# Side-chain replacements in a nanobody against a BLUF domain-containing protein

The target is a BLUF domain-containing protein from Sphingobacteriaceae.

Target sequence: MYNIIYISTSSQFFDDYTLASILEASRENNKQVNVTGILLYADGTFLQVLEGEKEDVEYIFNKIICDFRHSNIIELVKGPVKNRIFVEWAMGFASANADVLQEFEGYVNPAELRFISDESHTAAMILLQSFVQNNRMN

Starting nanobody, numbered sequentially rather than by an antibody scheme: QVQLQESGGGLVQPGGSLRLSCAASGSIEDTNLLGWYRQPPGKQREWVATIARTGYLKYADSVKGRFAISRDNAKNTVYLQMNDLKPEDTAVYYCNAADNDDESWGQGTQVTVSS

Co-folded model of the target and the binder:
């Protein structure tokens, strides 16, 4: 297994509709190459954990680098991992319409995320937890 | 694997400064995340600051503009410069090193901000 964790700046403000569109498109694309993880969005910032086989994760990340919907992409973590944290690819963002958004496959309400676990992805857990806490998503 | 030891804590007046050091037993050059946490009296440990191997920096809102994390790979040391200290900064401060499958903590150093 291999992961890439990055942070980036959104190119514009994204509303719930646009974020849901990103969720649906990204989830389909990542499923086709067996890439799992989580994308978090808050206040103009993206944080993403990508997990999978090295070649597949790098393939997805190269597409992400070229995506005009964000800029200032900074790799925080890159390398081999023993096990996946995530069963599927998911996306989290805070919304007043979280109850409606729960009907979308792969949406996670950040207020309900539990990042402290017995999972082996220590760096990923640290980054996800600090992002959620510092951006007041929970 | 890497063993961490904090130093530089102490008693300081409000508005004062301290510099914490975290000495590592081995190379930190390839460590993905280095960071500082603190545990205030009677509260849970909370995140303070992170520096990634790539140089990316992130701070908790409560310390932005007052604290600065840095690393010296040649000395295998992580620093936390704390300026404009407030009573609410009183805590045991812990250094942390984290990779994908591994994590190390120091034993902590006490910082007390009191008039």

All structures and outcomes described here are computed predictions, and none has been confirmed by experiment.

## Variant 1: A52F and K58M

In the binder's CDR2, Ala52 only grazes target Leu76, and Lys58 hardly reaches target Asn134. The variant scores above the starting design, and both replacements are carried forward.

Phe52 rests against target Leu76 on a strand and Leu127 on a helix, while Met58 brushes Leu127. Elsewhere, binder Trp47 gains a backbone hydrogen bond to target Gln133, and binder Thr54 loses its bond to target Glu75. A ring bridging two leucines plausibly buries more nonpolar surface, although neither replacement is tested alone here.

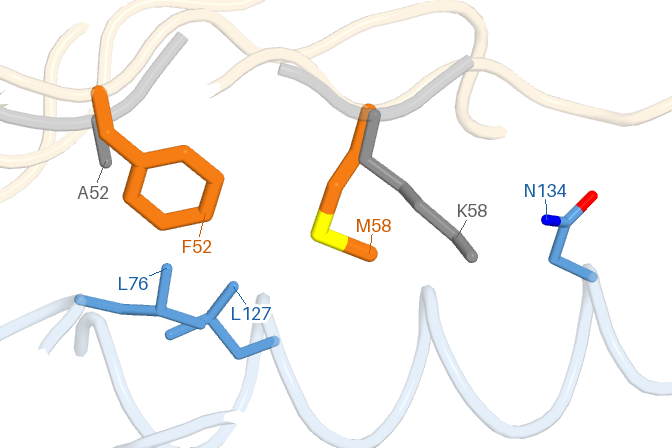
A52F and K58M near target Leu76, Leu127 and Asn134, with old side chains gray, new ones orange and target residues blue. In every panel, a dashed line is a polar contact in that particular model; the text goes by what most predictions agree on, which may be fewer bonds.

## Variant 2: D99R and D101L

In CDR3, binder Asp99 shares a backbone-to-backbone hydrogen bond with target Ala123. Binder Asp101 lies against target Val81 and Lys82 and bonds to the latter's backbone. The modelled interface deteriorates sharply.

No reliable pose emerges. Removing two negative charges and adding a positive one near a target lysine may be unfavorable.

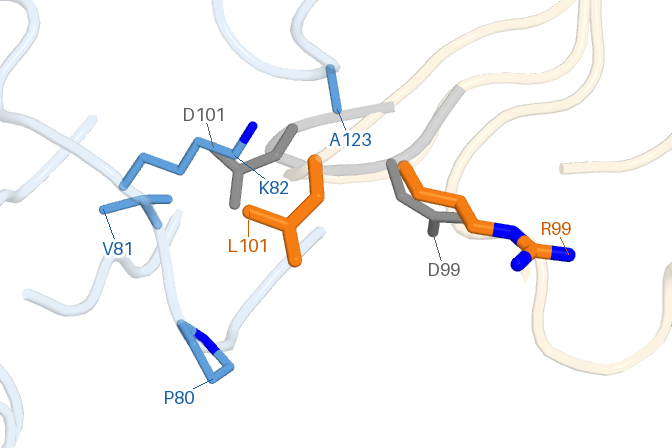
D99R and D101L beside target Val81, Lys82 and Ala123.

## Variant 3: N32L and F52M

Binder Asn32, in CDR1, touches target Val77, while binder Phe52 spans target Leu76 and Leu127. This pair scores below the best design so far.

Both new side chains keep those partners. In the binder's framework, Asp61 gains a salt bridge to target Arg136, but backbone hydrogen bonds to target Gln133 and Asn134 disappear. Flexible methionine may fill the space less well than a ring, though Leu32 could also be responsible.

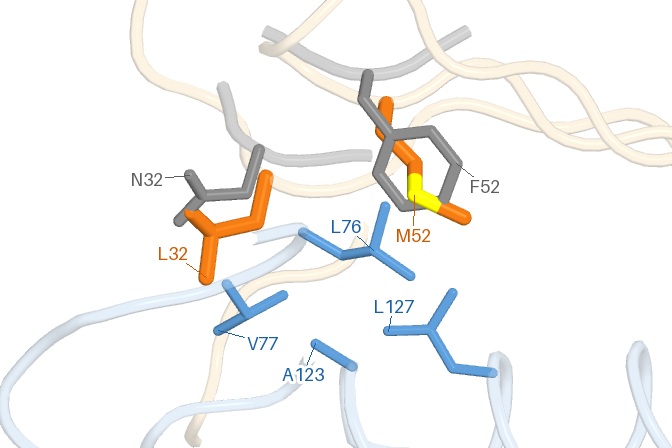
N32L and F52M with target Leu76, Val77 and Leu127.

## Variant 4: T54N

Binder Thr54, in CDR2, now makes only marginal contact with target Glu75. With asparagine there, the modelled interface improves, and T54N is kept.

Asn54 hydrogen bonds to the backbone of target Glu75, restoring a link lost in variant 1. Its amide extends farther than threonine's hydroxyl, which probably lets it reach the strand with binder Phe52 in place.

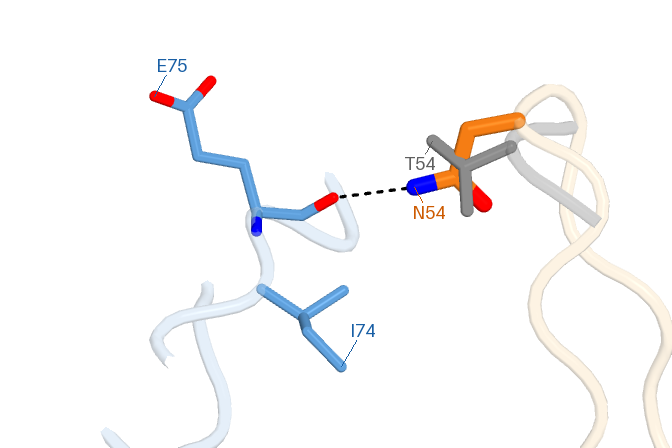
T54N beside target Ile74 and Glu75.

## Variant 5: L33I

Leu33 of the binder's CDR1 nestles against Ala123, Ile126 and Leu127 on the target helix. Its isomer scores far below the best design so far.

Ile33 keeps target Ala123 and picks up Val77, but leaves Ile126 and Leu127. Binder Asp61 also loses its bond to target Asn134. Isoleucine is similarly hydrophobic but branches closer to the backbone, so shape is the likely problem.

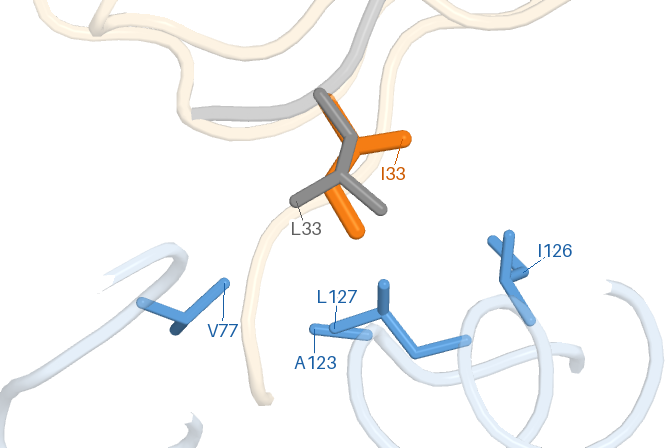
L33I among target Val77, Ala123, Ile126 and Leu127.

## Variant 6: F52S

Serine takes the place of the binder ring lying between target Leu76 and Leu127. The modelled interface deteriorates.

Ser52 only skims target Leu76, and binder Tyr56 loses contact with target Ile74, although the binder gains contacts around target Ser130. This single replacement suggests that nonpolar bulk at position 52 matters in its own right.

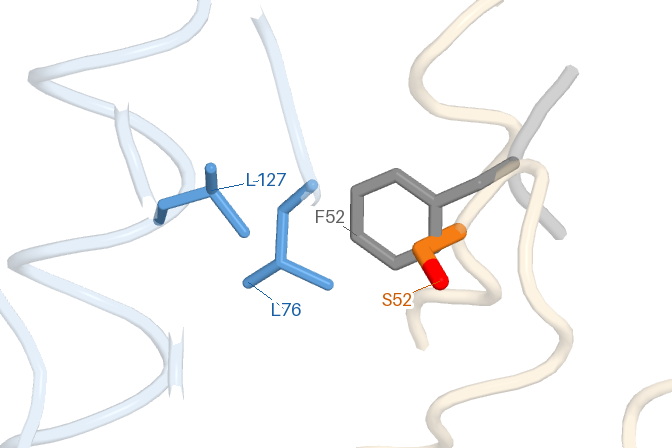
F52S with target Leu76 and Leu127.

## Variant 7: N54Q and E103P

Binder Asn54 bonds to the backbone of target Glu75, and binder Glu103, in CDR3, lightly touches target Ile126. The result falls far below the best design so far.

The binder cannot be placed with confidence. Glutamine may be too long for the hydrogen bond, or proline may distort CDR3 by restricting its backbone.

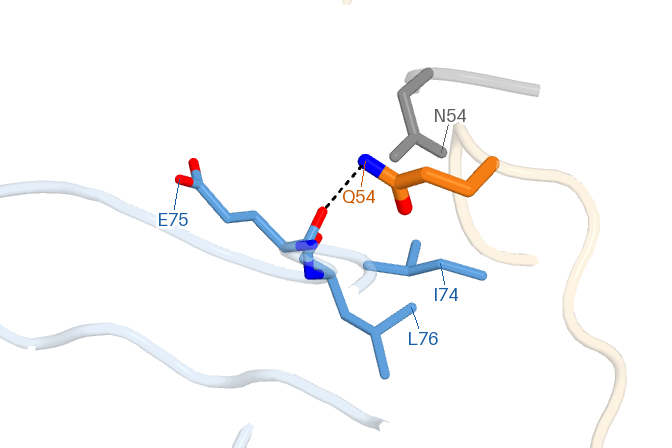
N54Q near target Ile74, Glu75 and Leu76.

## Variant 8: N100W and D102Y

In CDR3, binder Asn100 hydrogen bonds to target Asn3 and the Pro80 backbone, and leans on Val81. Binder Asp102 has no consistent partner. With two aromatics in their place, the modelled interface deteriorates greatly.

The prediction settles on no dependable arrangement. Tryptophan probably cannot reproduce the small amide's bonds, though the tyrosine may contribute too.

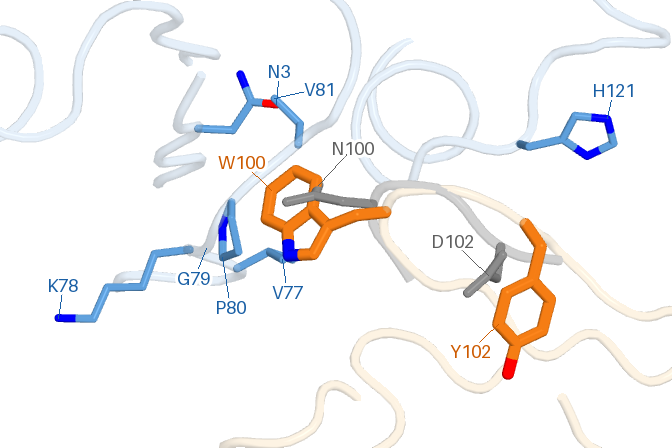
N100W and D102Y with target Asn3, Pro80, Val81 and His121.

## Variant 9: F52M and D102N

Binder Phe52 contacts target Leu76 and Leu127, whereas binder Asp102 makes no lasting target contact. The variant scores below the best design so far.

Met52 reaches both leucines and Asn102 stays unengaged, but binder Tyr56 loses target Ile74 and Leu76. As with serine, removing the ring affects Tyr56, so Phe52 may help position that neighbor. An effect of D102N cannot be excluded.

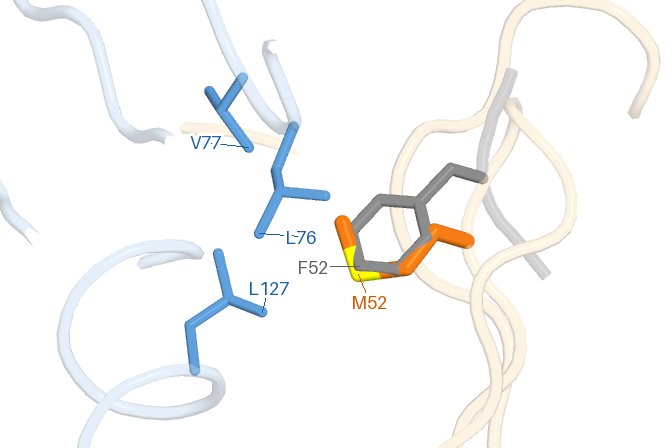
F52M beside target Leu76, Val77 and Leu127.

## Variant 10: N54S and D102T

This pair replaces binder Asn54, which bonds to the target Glu75 backbone, and the unengaged binder Asp102. A large deterioration of the modelled interface follows.

Ser54 merely brushes target Ile74, Glu75 and Leu76, and Thr102 finds no stable partner. Serine is probably too short to make the hydrogen bond, though threonine could also alter the shape of CDR3.

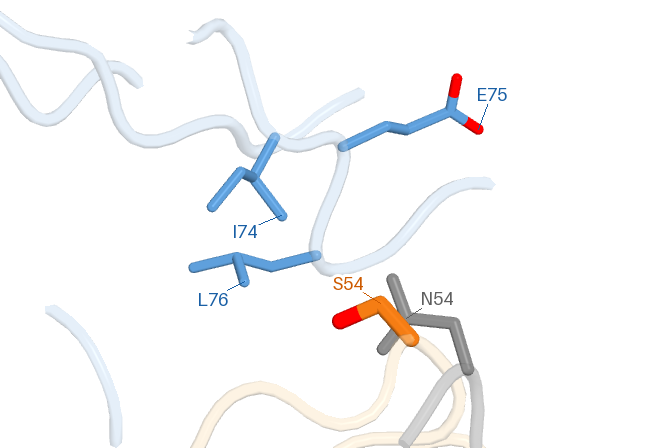
N54S along target Ile74, Glu75 and Leu76.

## Variant 11: F52W and N100W

Binder Phe52 sits on target Leu76 and Leu127, and binder Asn100 engages target Asn3, Pro80 and Val81. Tryptophan at both positions scores far below the best design so far.

The pose is too uncertain to read contacts from. N100W is shared with variant 8, which makes it a suspect, but Trp52 might also crowd its site.

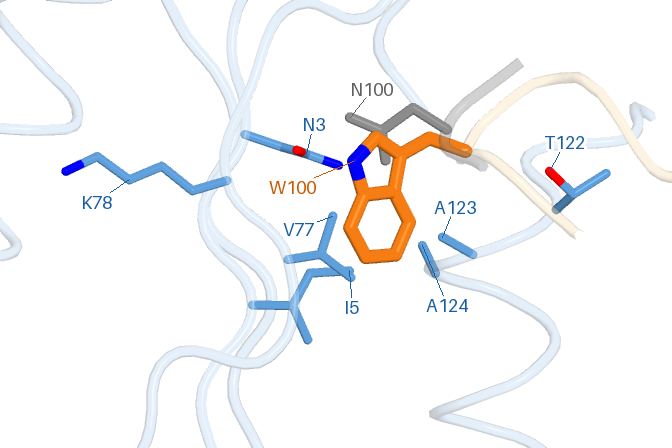
N100W laid onto the earlier design's pose, near target Asn3, Val77, Lys78 and Ala123.

## Variant 12: L33K and D101N

Binder Leu33 meets target Ala123, Ile126 and Leu127, while binder Asp101 holds target Val81 and Lys82. Here the modelled interface deteriorates severely.

No trustworthy pose results. Burying lysine's charge against a nonpolar helix face is likely costly, and Asn101 gives up a negative charge near target Lys82.

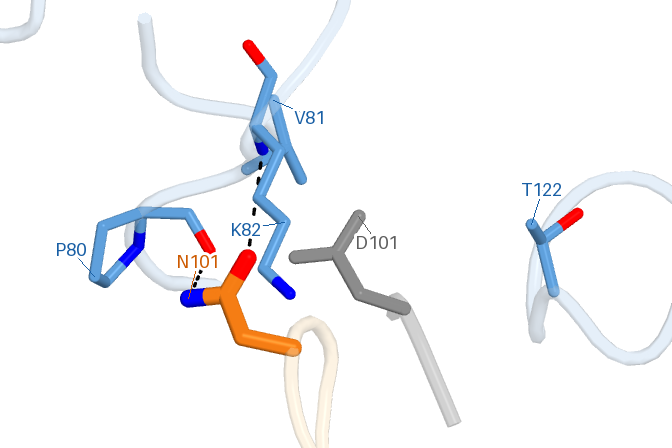
D101N with target Pro80, Val81, Lys82 and Thr122.

## Variant 13: N32Q and D99T

Binder Asn32 has no persistent target contact at this stage, and binder Asp99 bonds through its backbone to target Ala123. The variant scores above the best design so far, and both replacements are retained.

Gln32 lies against target Val77 and hydrogen bonds to the Lys78 backbone, probably thanks to its extra length. Thr99 preserves the bond to target Ala123, which involves no side chain. Nearby, binder Ala98 gains contact with that alanine, and binder Glu103 forms a backbone bond with target His121. Either replacement, or both, could account for the gain.

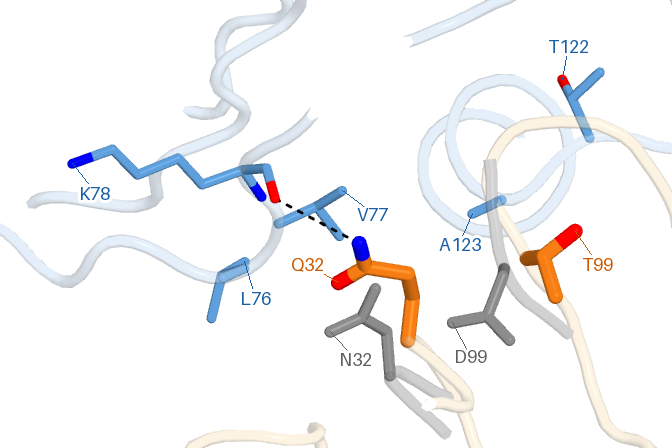
N32Q and D99T near target Val77, Lys78 and Ala123.

## Variant 14: F52M and M58W

Binder Phe52 now covers target Leu76, Val77 and Leu127, and binder Met58 touches target Ile7. The variant scores about level with the best design so far and is not adopted.

Met52 loses target Val77, while Trp58 spreads across target Ile7, Leu127 and Phe131. The larger residue at 58 may make up for the ring lost at 52.

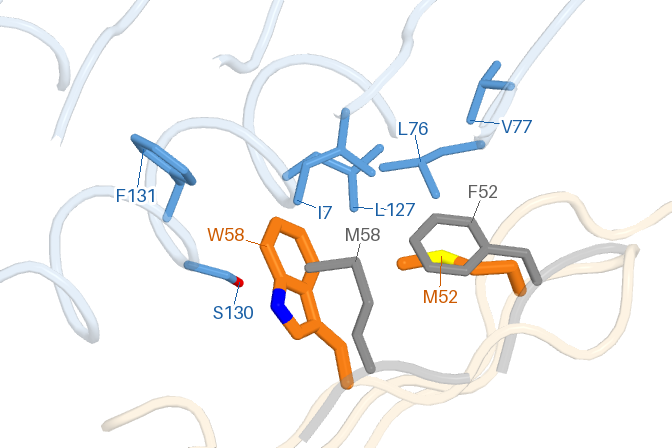
F52M and M58W among target Ile7, Leu76, Val77, Leu127 and Phe131.

## Variant 15: F52Y and Y56L

Binder Phe52 contacts target Leu76, Val77 and Leu127, and its CDR2 neighbor Tyr56 rests on target Ile74 and Leu76. The modelled interface deteriorates steeply.

Tyr52 keeps only the two leucines, and Leu56 scarcely reaches the former partners of Tyr56. Binder Trp47 also loses target Ser130, Gln133 and Asn134. A hydroxyl in a nonpolar site, reduced coverage at 56, or both may shift the binder.

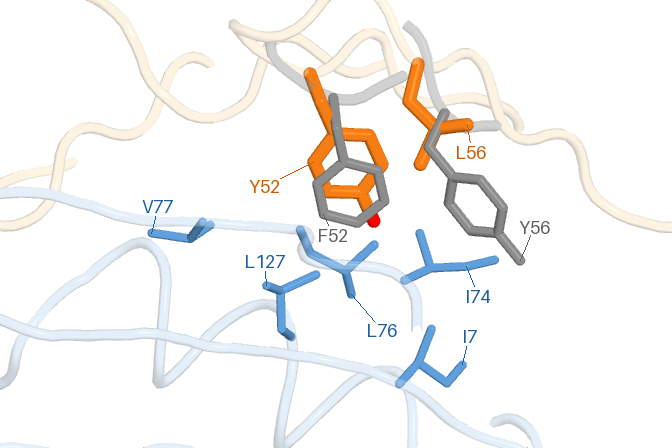
F52Y and Y56L with target Ile74, Leu76, Val77 and Leu127.

## Variant 16: L33V

In the best design so far, binder Leu33 has target Ala123 as its only steady partner. Valine scores far below it.

Val33 still touches that alanine, but binder Ala98 no longer does, and binder Glu103 loses its backbone bond to target His121. The contacts of position 33 itself do not explain the drop. Together with L33I, it suggests that branching next to the backbone fits poorly here.

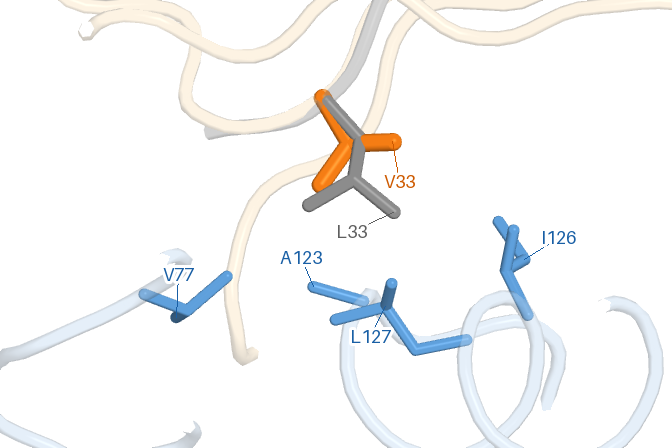
L33V near target Val77, Ala123, Ile126 and Leu127.

## Variant 17: N100I and D101P

Binder Asn100 bonds to target Asn3 and Pro80 and touches Val81, while binder Asp101 lies against target Lys82 and bonds to its backbone. The modelled interface deteriorates drastically.

The binder's placement becomes uncertain. Neither new side chain can hydrogen bond, and proline constrains the loop, so CDR3 probably loses a polar anchor.

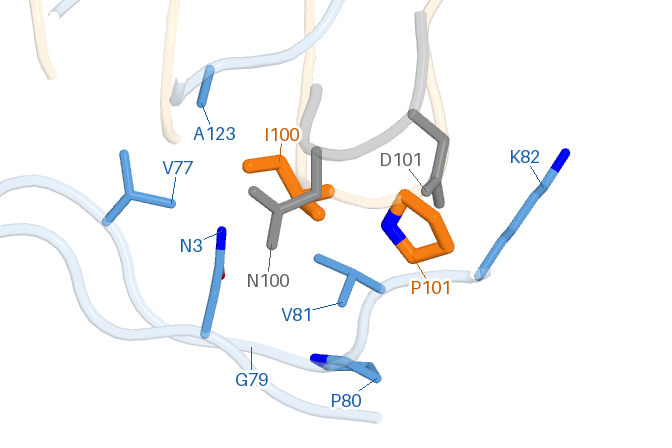
N100I and D101P beside target Asn3, Pro80, Val81 and Lys82.

## Variant 18: T31I and E103G

Binder Thr31, in CDR1, has no regular target partner. Binder Glu103 touches target His121 and Ile126 and hydrogen bonds to the histidine, including backbone to backbone. The modelled interface improves, and both replacements are kept.

Ile31 remains unengaged, and Gly103 retains just the backbone bond to target His121. These contacts do not explain the gain, though glycine might let CDR3 settle with less strain.

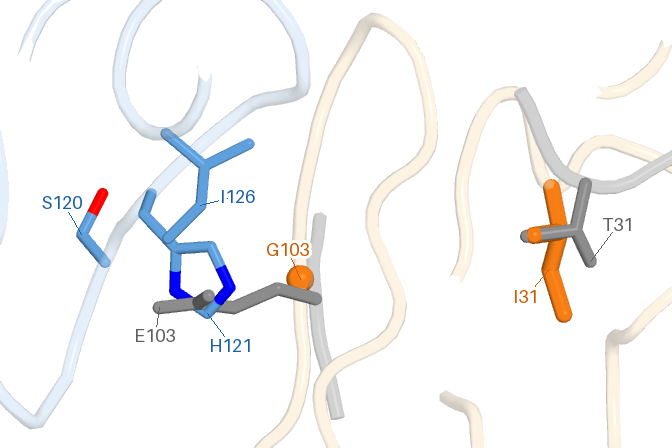
T31I and E103G with target Ser120, His121 and Ile126.

## The resulting design

Variant 18 is the best overall and scores far above the starting nanobody, with a confidently predicted interface. It carries T31I, N32Q, A52F, T54N, K58M, D99T and E103G.

Final sequence: QVQLQESGGGLVQPGGSLRLSCAASGSIEDIQLLGWYRQPPGKQREWVATIFRNGYLMYADSVKGRFAISRDNAKNTVYLQMNDLKPEDTAVYYCNAATNDDGSWGQGTQVTVSS

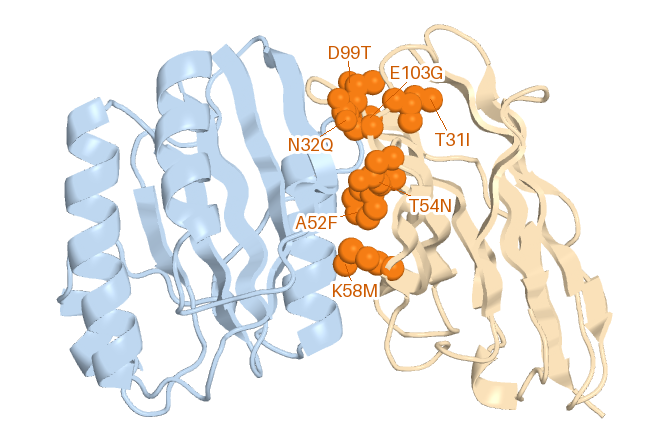
The whole final complex, with the target pale blue, the binder pale orange and side chains that differ from the start as orange spheres.

## What this target wants from a binder

The predictions favor a closely fitted nonpolar center. Binder Leu33 covers target Ala123, Ile126 and Leu127, and binder Phe52 bridges that helix to target Leu76 and Val77. Binder Tyr56 and Met58 extend the patch over target Ile74 and Ile7, while framework residues Tyr37, Trp47 and Trp105 line the target helix.

Around this center, they favor polar side chains of suitable length to reach the target's backbone: binder Gln32 to target Lys78, Asn54 to Glu75, Asn100 to Pro80, and Asp101 to Lys82. Binder positions 99 and 103 bond through their own backbones and accept threonine and glycine, respectively.

Single replacements argue against isoleucine or valine at binder position 33 and serine at 52. Paired replacements warn, less conclusively, against lysine at 33, a shorter or longer residue in place of Asn54, leucine at 56, and proline or bulky residues in CDR3, especially at the expense of Asn100 and Asp101.